Tuning a nanobody against a DUF2750 protein

The starting design is a 120-residue nanobody that sits against a largely helical face of a DUF2750 domain-containing protein from Pseudomonadota. Every structure and binding outcome here comes from prediction, with nothing measured.

Target sequence: MSDEELLEYFMYRIVEMDEVWGLKESRQWIMRVVDGHETLPVWPYRRYADEAAVGEWENMIGVAETLDFFMHQVLHKLSAQGVLVEIMPRKAAAGCLISPQRLFNFLEGMRDSRDFVLDD

Starting nanobody: EVQLVESGGGLVQPGRSLTLSCAASGFIGIFDPVGWYRQAPGKQRELVAAIVFGKTNYIDSVRGRFTISRDNAKNSIYLQMNSLRPEDTALYYCAREKVDLVTLSTTMYWGQGTQVTVSS

Modelled complex:
Amino acid sequence: MSDEELLEYFMYRIVEMDEVWGLKESRQWIMRVVDGHETLPVWPYRRYADEAAVGEWENMIGVAETLDFFMHQVLHKLSAQGVLVEIMPRKAAAGCLISPQRLFNFLEGMRDSRDFVLDD
Amino acid sequence: EVQLVESGGGLVQPGRSLTLSCAASGFIGIFDPVGWYRQAPGKQRELVAAIVFGKTNYIDSVRGRFTISRDNAKNSIYLQMNSLRPEDTALYYCAREKVDLVTLSTTMYWGQGTQVTVSS
């Protein structure tokens, strides 16, 4: 799957399921550094998070949040911290990196209509 | 980078129809906004129709007469123009906005244009 295919799959699934999965250690969301960026890894299902819990994440526990909490609390906090979202990292492949503001706008656009203005 | 080539323009009588096509030389991201612009002689280029996150939008003067569509499998964008009027005479451009998932930066890419002339 390409990065955009991963992102599309993730977005449709979290909207359908009303849940976003991450990994936690001692009630703290697990983050990592990818290509010099601090990132929060996320998955659309617990099974994907569990399958990714290897190596440095071996003892981490999958935890879900609702879509609304993810959008309105988590993404805003990540944006303020300069932390990226890493969509669906897998055992042998990094996930798709996306800014929390871009992801918020895509999710809002998917749920609502808005006028499109192409910039020069 | 991906190039956009328009076709399907021509000289037609008022009330007739044309289909404009825009072929991309490679993949256009599914989250990249796409659209059609037009420019009449001596006027500024104006947006005609756009697709953003699968949602279409049209300027008022073409709503109900023009239909924008996108075939991702063919990397193609179309504009069906019905009930053409002399004021639709213009050079029509295909455009896409390449979004950067990590930053808020965007880059506009334009085709060369295809002429539509509506006169008796």

Numbering is sequential along each chain and follows no antibody scheme. All three binding loops take part. CDR1 lies on the target helix bearing Glu4, Leu7 and Glu8, CDR2 meets the stretch from target Phe106 to Phe116, and CDR3 reaches past target Arg102 to the strand residues Leu84, Leu97 and Ile98. The framework touches the target's C-terminal tail. Each round mutates the best nanobody so far, called the reference, and is compared with it.

Round 1 makes F31P/S105Y, and the modelled interaction gets much weaker. Binder Phe31 in CDR1 normally rests against target Glu4, Leu7, Glu8 and Phe106, while the backbone of binder Ser105 hydrogen-bonds to target Arg102. The variant cannot be placed reliably. Losing the aromatic ring is a plausible cause, though the tyrosine may contribute.

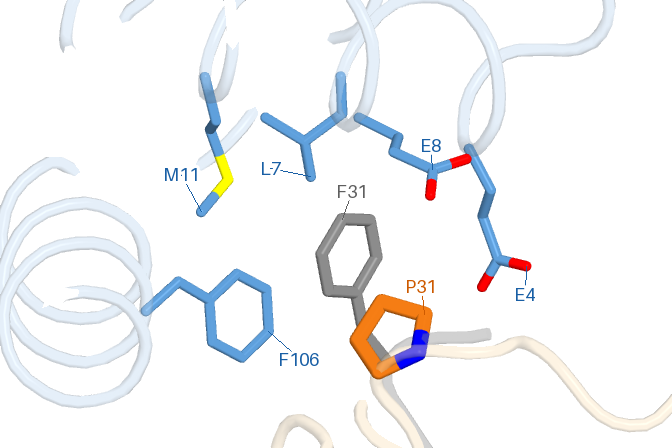
F31P overlaid on the reference pose near target Glu4, Leu7, Glu8 and Phe106, with the old side chain gray, the new one orange and the target blue. Dashes in these pictures mark polar contacts in a single prediction; the text counts only contacts that most of the models share.

In round 2, V52N/L104R scores far below the reference. Binder Val52 touches target Phe116, and the backbone of binder Leu104 bonds to target Arg102. No dependable arrangement emerges after the change, which makes a hydrophobic contact polar and brings positive charge near an arginine. Either could be costly.

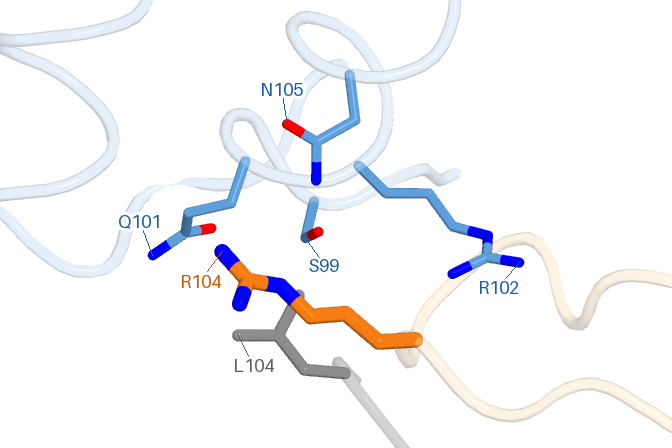
L104R beside target Ser99, Gln101, Arg102 and Asn105.

Round 3 introduces F53D, which is predicted to weaken binding. The CDR2 phenylalanine lies over target Phe106 and Gly109, where glycine leaves room for a ring to approach the helix. A short, charged aspartate probably cannot cover that surface, and the complex becomes uncertain.

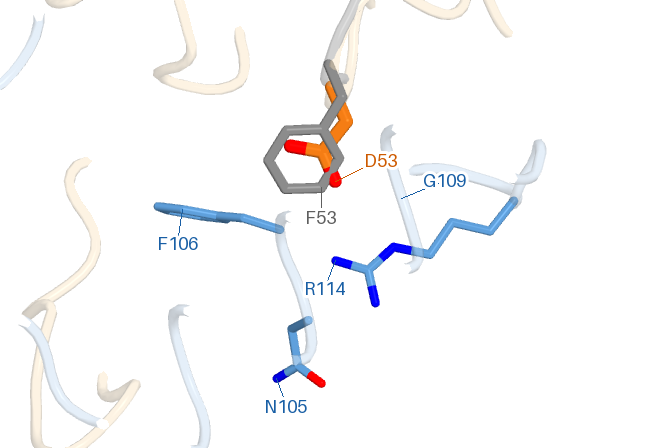
F53D overlaid on the reference pose near target Phe106 and Gly109.

For N57Y, in round 4, the predicted effect is negative. Binder Asn57 sits against Asp115 in a target loop. Tyrosine may be too bulky there, but without a trustworthy placement for the variant this remains a guess.

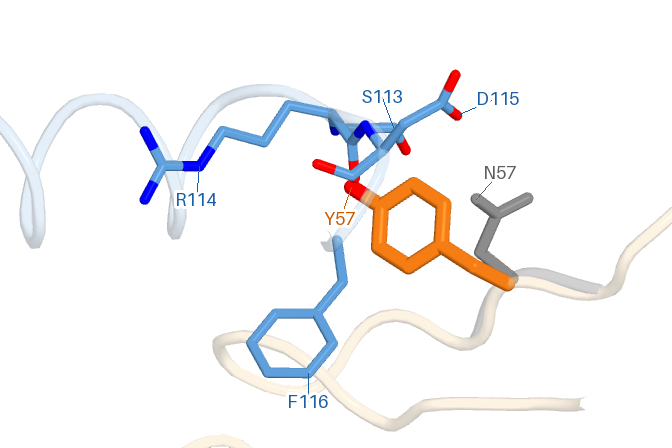
N57Y overlaid on the reference pose beside target Ser113 through Phe116.

Round 5 makes T106D and scores about level with the reference. Binder Thr106 in CDR3 only grazes target Arg102, whereas aspartate forms a salt bridge with it. However, the backbone hydrogen bonds from binder Leu104 and Ser105 to that arginine disappear, so gain and loss may cancel. The starting design remains the reference.

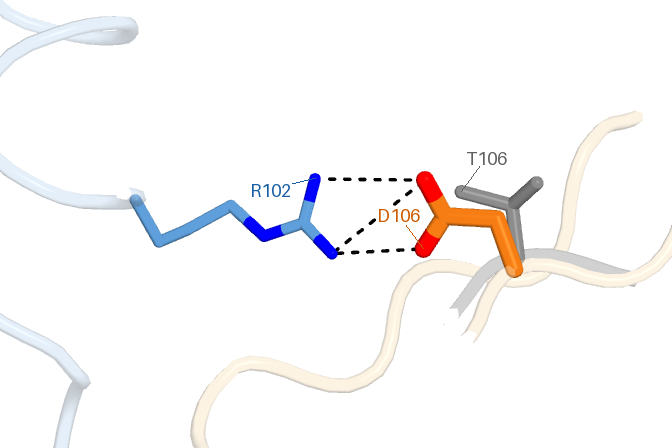
T106D beside target Arg102.

With V102N in round 6, the modelled interaction gets far weaker. Binder Val102 nestles against target Leu84 and Leu97, and the variant has no convincing fit. Asparagine is similar in size to valine, which points to polarity as the problem: leucine side chains offer an amide no hydrogen-bonding partner.

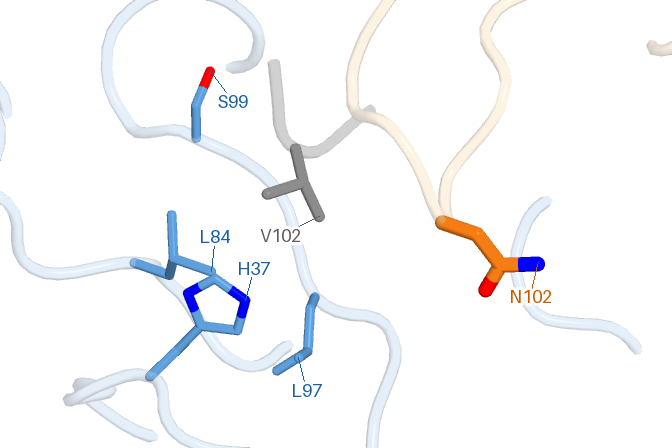
V102N overlaid on the reference pose near target Leu84 and Leu97.

Round 7 brings I30E, and the predicted effect is strongly negative. Binder Ile30 leans on target Glu8, one helical turn from Glu4. A glutamate would plausibly be repelled by this acidic patch, although the variant's contacts are too uncertain to confirm it.

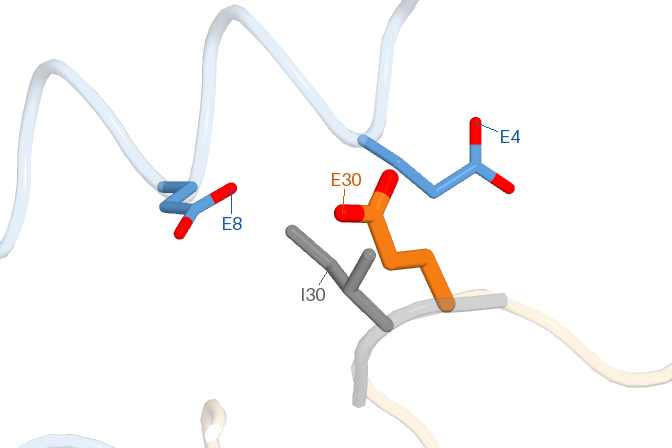
I30E beside target Glu4 and Glu8.

Round 8 makes V34T/T106E, and the modelled interaction gets much stronger. Binder Val34 only brushes target Leu118, and its replacement makes no lasting contact. Binder Glu106 turns a glancing touch on target Arg102 into a salt bridge, and binder Phe27 gains contact with target Glu8. Glutamate reaches one carbon farther than the aspartate of round 5, so it may pair with the arginine at less cost to the loop. V34T could also act indirectly through CDR1, and neither mutation is tested alone. Both pass into the new reference.

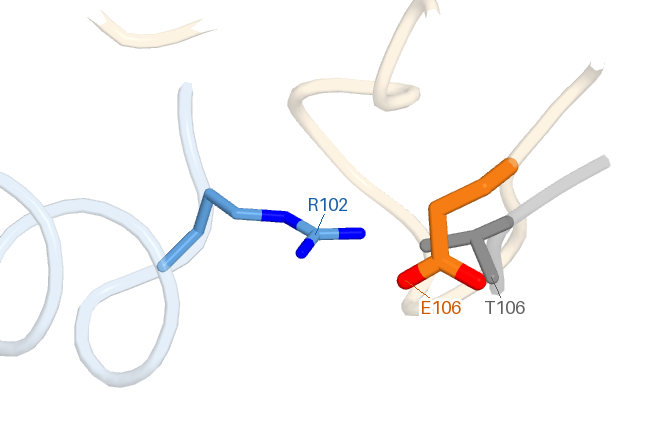
T106E beside target Arg102.

In round 9, L101S scores far below this reference. Binder Leu101 fits among target Leu7, Ile98 and Phe106, and its backbone hydrogen-bonds to that of target Ser99. Serine could in principle keep the bond, yet the nanobody loses its well-defined position, suggesting that the hydrophobic side chain is needed.

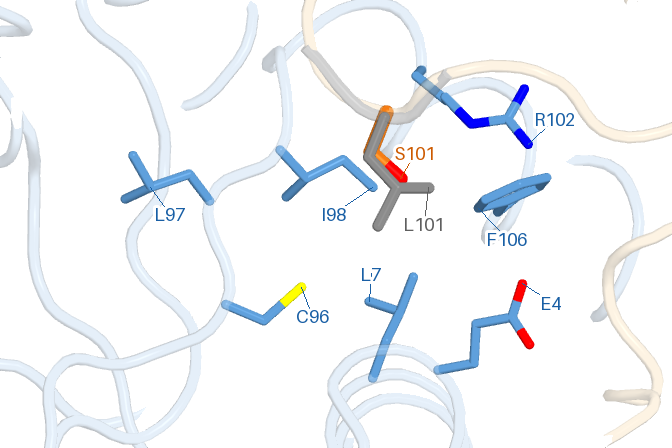
L101S among target Leu7, Ile98 and Phe106.

Round 10 combines L101H/V102M and is predicted to weaken binding sharply. These neighbours cover the target's Leu7, Ile98 and Phe106 cluster and its Leu84 and Leu97 patch, respectively. Histidine is more polar than leucine, and methionine is longer and more flexible than valine. Either might explain why no reliable complex emerges.

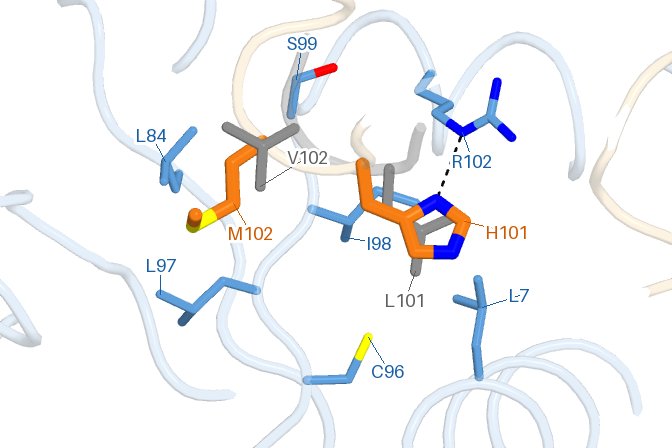
L101H/V102M near target Leu7, Leu84, Leu97 and Ile98.

For K55H/L104S, in round 11, the predicted effect is negative. Binder Lys55 contacts target Ser113 and forms a salt bridge with Asp112. Histidine gives up the bridge, hydrogen-bonds to target Ser113 and touches Asp115. Binder position 104 only skims target Arg102, both in the current reference and as serine. The nanobody also shifts: its Ile30 gains contacts with target Glu4 and its Phe53 with target Glu8, while its Phe27 leaves target Glu4, Glu5 and Glu8. The new contacts apparently do not repay the losses.

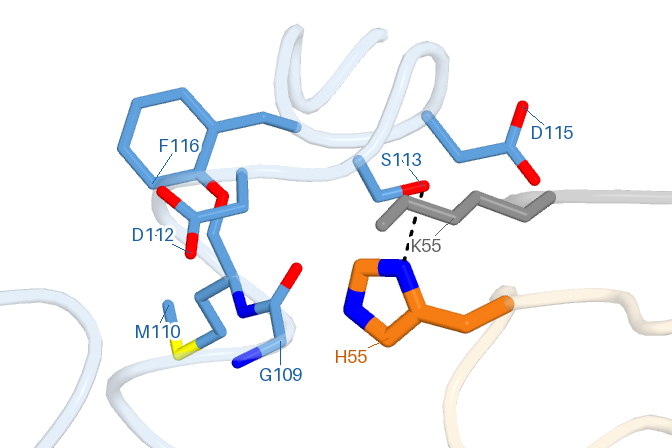
K55H near target Asp112, Ser113 and Asp115.

Round 12 introduces F31A, and the modelled interaction gets far weaker. In the reference, binder Phe31 spans target Glu4, Leu7, Glu8, Met11 and Phe106. Trimming it to a methyl group leaves the docking unresolved, consistent with the ring anchoring CDR1 across two target helices.

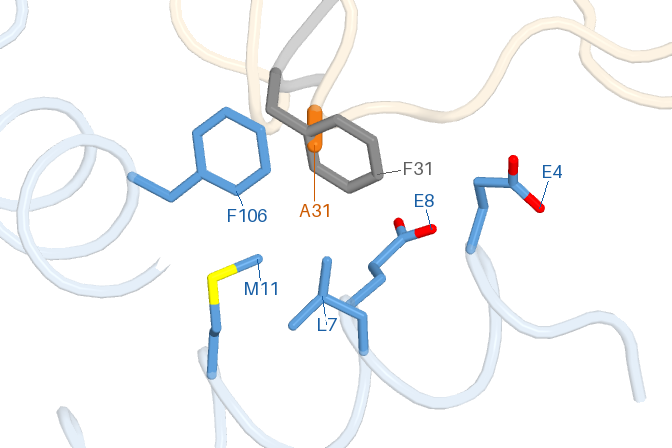
F31A among target Glu4, Leu7, Glu8, Met11 and Phe106.

D100M/V102Q, in round 13, scores far below the reference. Binder Asp100 bonds to target Arg102 through its backbone, so its side chain's role is unclear. Glutamine at binder position 102 would put an amide against target Leu84 and Leu97, echoing round 6. The variant has no credible placement, and the two effects cannot be separated.

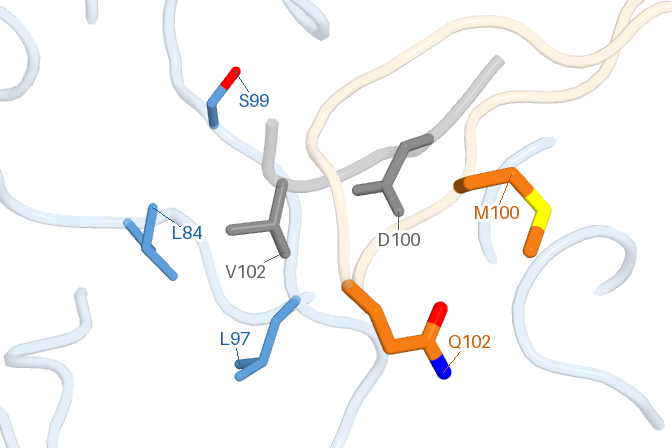
D100M/V102Q overlaid on the reference pose near target Leu84, Leu97 and Ser99.

Round 14 makes I30L/L101N, with a strongly negative predicted effect. Binder Ile30 both touches target Glu8 and bonds to it through the backbone, while binder Leu101 fills the hydrophobic cluster. The new contacts cannot be read with confidence. A polar residue replacing Leu101 recalls round 9, though reshaping Ile30 may also matter.

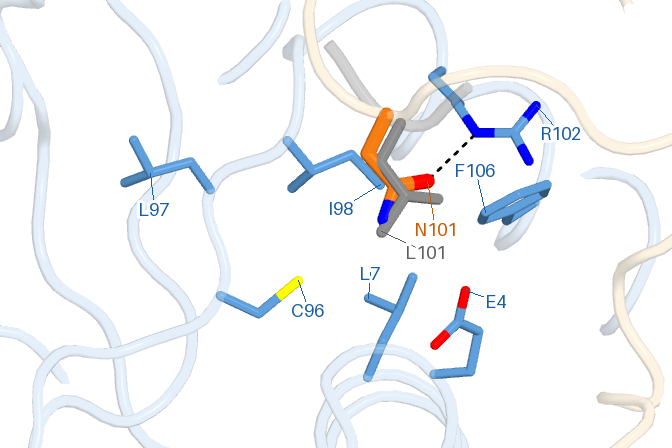
L101N among target Leu7, Ile98 and Phe106.

In round 15, F31Q is predicted to weaken binding greatly. Glutamine reaches farther than alanine, yet the nanobody again finds no settled position. Target Leu7, Met11 and Phe106 seem to call for the broad nonpolar face that phenylalanine supplies.

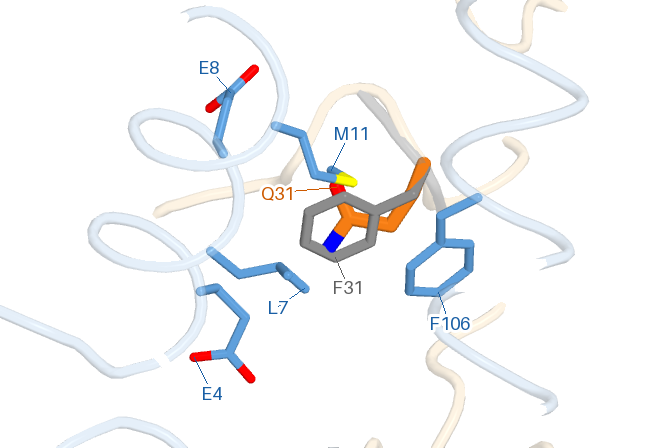
F31Q among target Glu4, Leu7, Glu8, Met11 and Phe106.

Round 16 brings I30M, which scores far below the reference. Methionine keeps both the contact and the backbone hydrogen bond with target Glu8, while binder Phe27 loses touch with that residue. So small a change in contacts does not readily explain so large a drop.

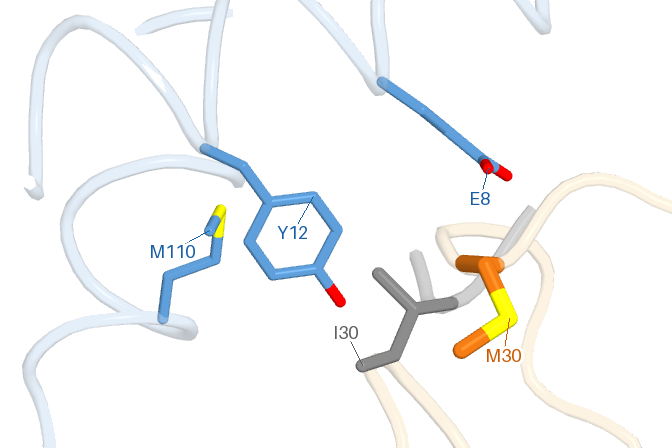
I30M near target Glu8, Tyr12 and Met110.

With V99F/L101Y in round 17, the modelled interaction gets much weaker. Binder Val99 rests on target Arg102 and Phe106, beside the site that binder Leu101 fills. Two aromatic rings may overcrowd this space, though the resulting geometry is too doubtful to show it.

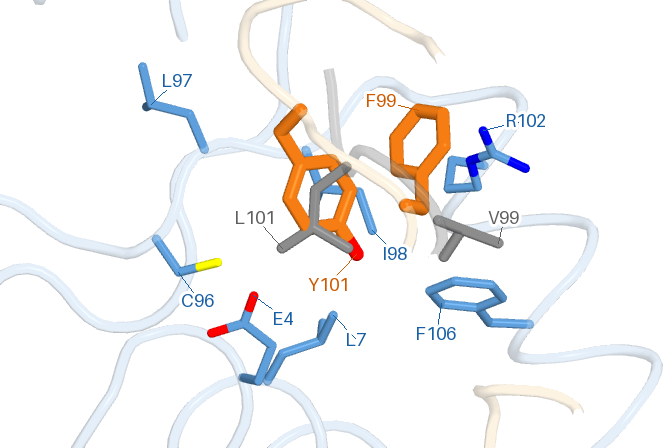
V99F/L101Y overlaid on the reference pose near target Leu7, Ile98, Arg102 and Phe106.

Round 18 introduces V99P, which is predicted to strengthen binding. Proline touches target Arg102 and Phe106 just as valine does, so the contacts do not explain the gain. Its ring restricts backbone rotation and may hold CDR3 in a suitable shape. The mutation joins V34T/T106E in the reference.

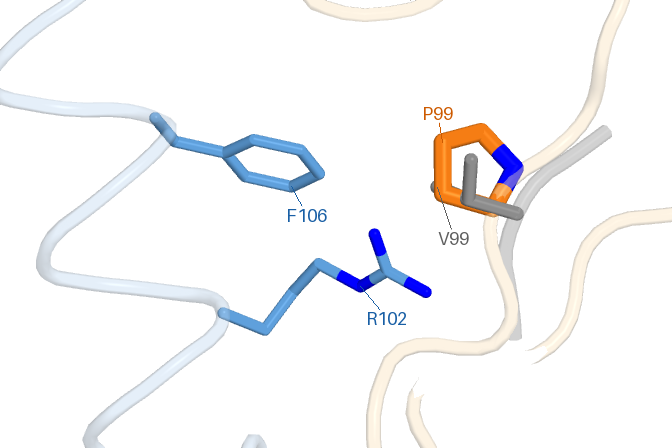
V99P beside target Arg102 and Phe106.

For G35D/V102Y, in round 19, the predicted effect is strongly negative. Binder Tyr102 retains target Leu84 and Leu97 and adds His37, and the backbone of binder Leu104 gains a bond to target Arg102. Binder position 35 makes no steady target contact before or after. The added contacts do not account for the decline. Aspartate may disturb the nanobody's own fold, or tyrosine may fit poorly despite touching more.

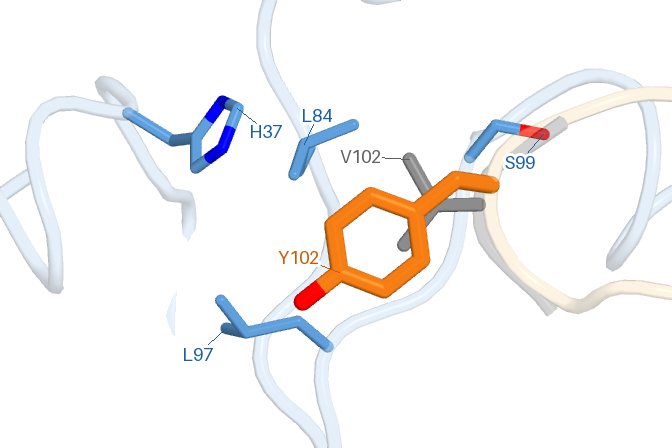
V102Y near target His37, Leu84 and Leu97.

The best design overall is V34T/V99P/T106E. It scores far above the start, and its interface is predicted with moderate confidence.

Final nanobody: EVQLVESGGGLVQPGRSLTLSCAASGFIGIFDPTGWYRQAPGKQRELVAAIVFGKTNYIDSVRGRFTISRDNAKNSIYLQMNSLRPEDTALYYCAREKPDLVTLSETMYWGQGTQVTVSS

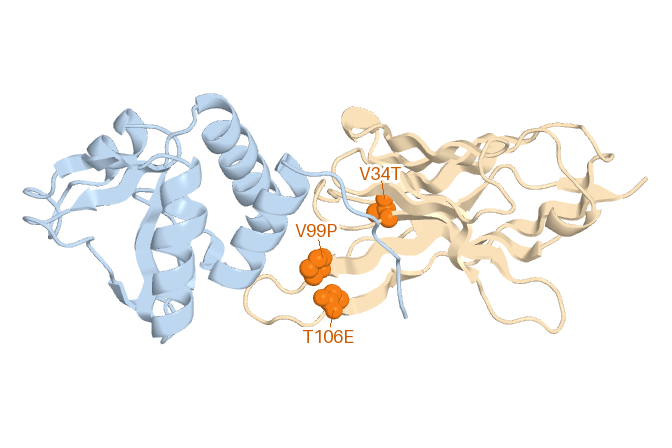
The final complex, with the target pale blue, the nanobody pale orange and the side chains of V34T/V99P/T106E as orange spheres.

Against this target, the predictions favor closely fitted hydrophobic side chains around target Phe106. Binder Phe31 and Phe53 supply aromatic faces to the helices, binder Leu101 fits among target Leu7, Ile98 and Phe106, and binder Val102 covers target Leu84 and Leu97. Isoleucine is preferred at binder position 30, even over methionine. Target Arg102 is the main polar partner, taking backbone hydrogen bonds from CDR3 and a salt bridge from binder Glu106, which is favored in combination with Thr34. Proline suits binder position 99.

The predictions argue against small or polar replacements for the hydrophobic anchors, and against negative charge facing target Glu4 and Glu8. Bulkier residues at binder positions 99, 101 and 102 also fare poorly, although they appear only in paired mutations. The favored changes leave the anchors intact and adjust charge pairing and loop shape around them.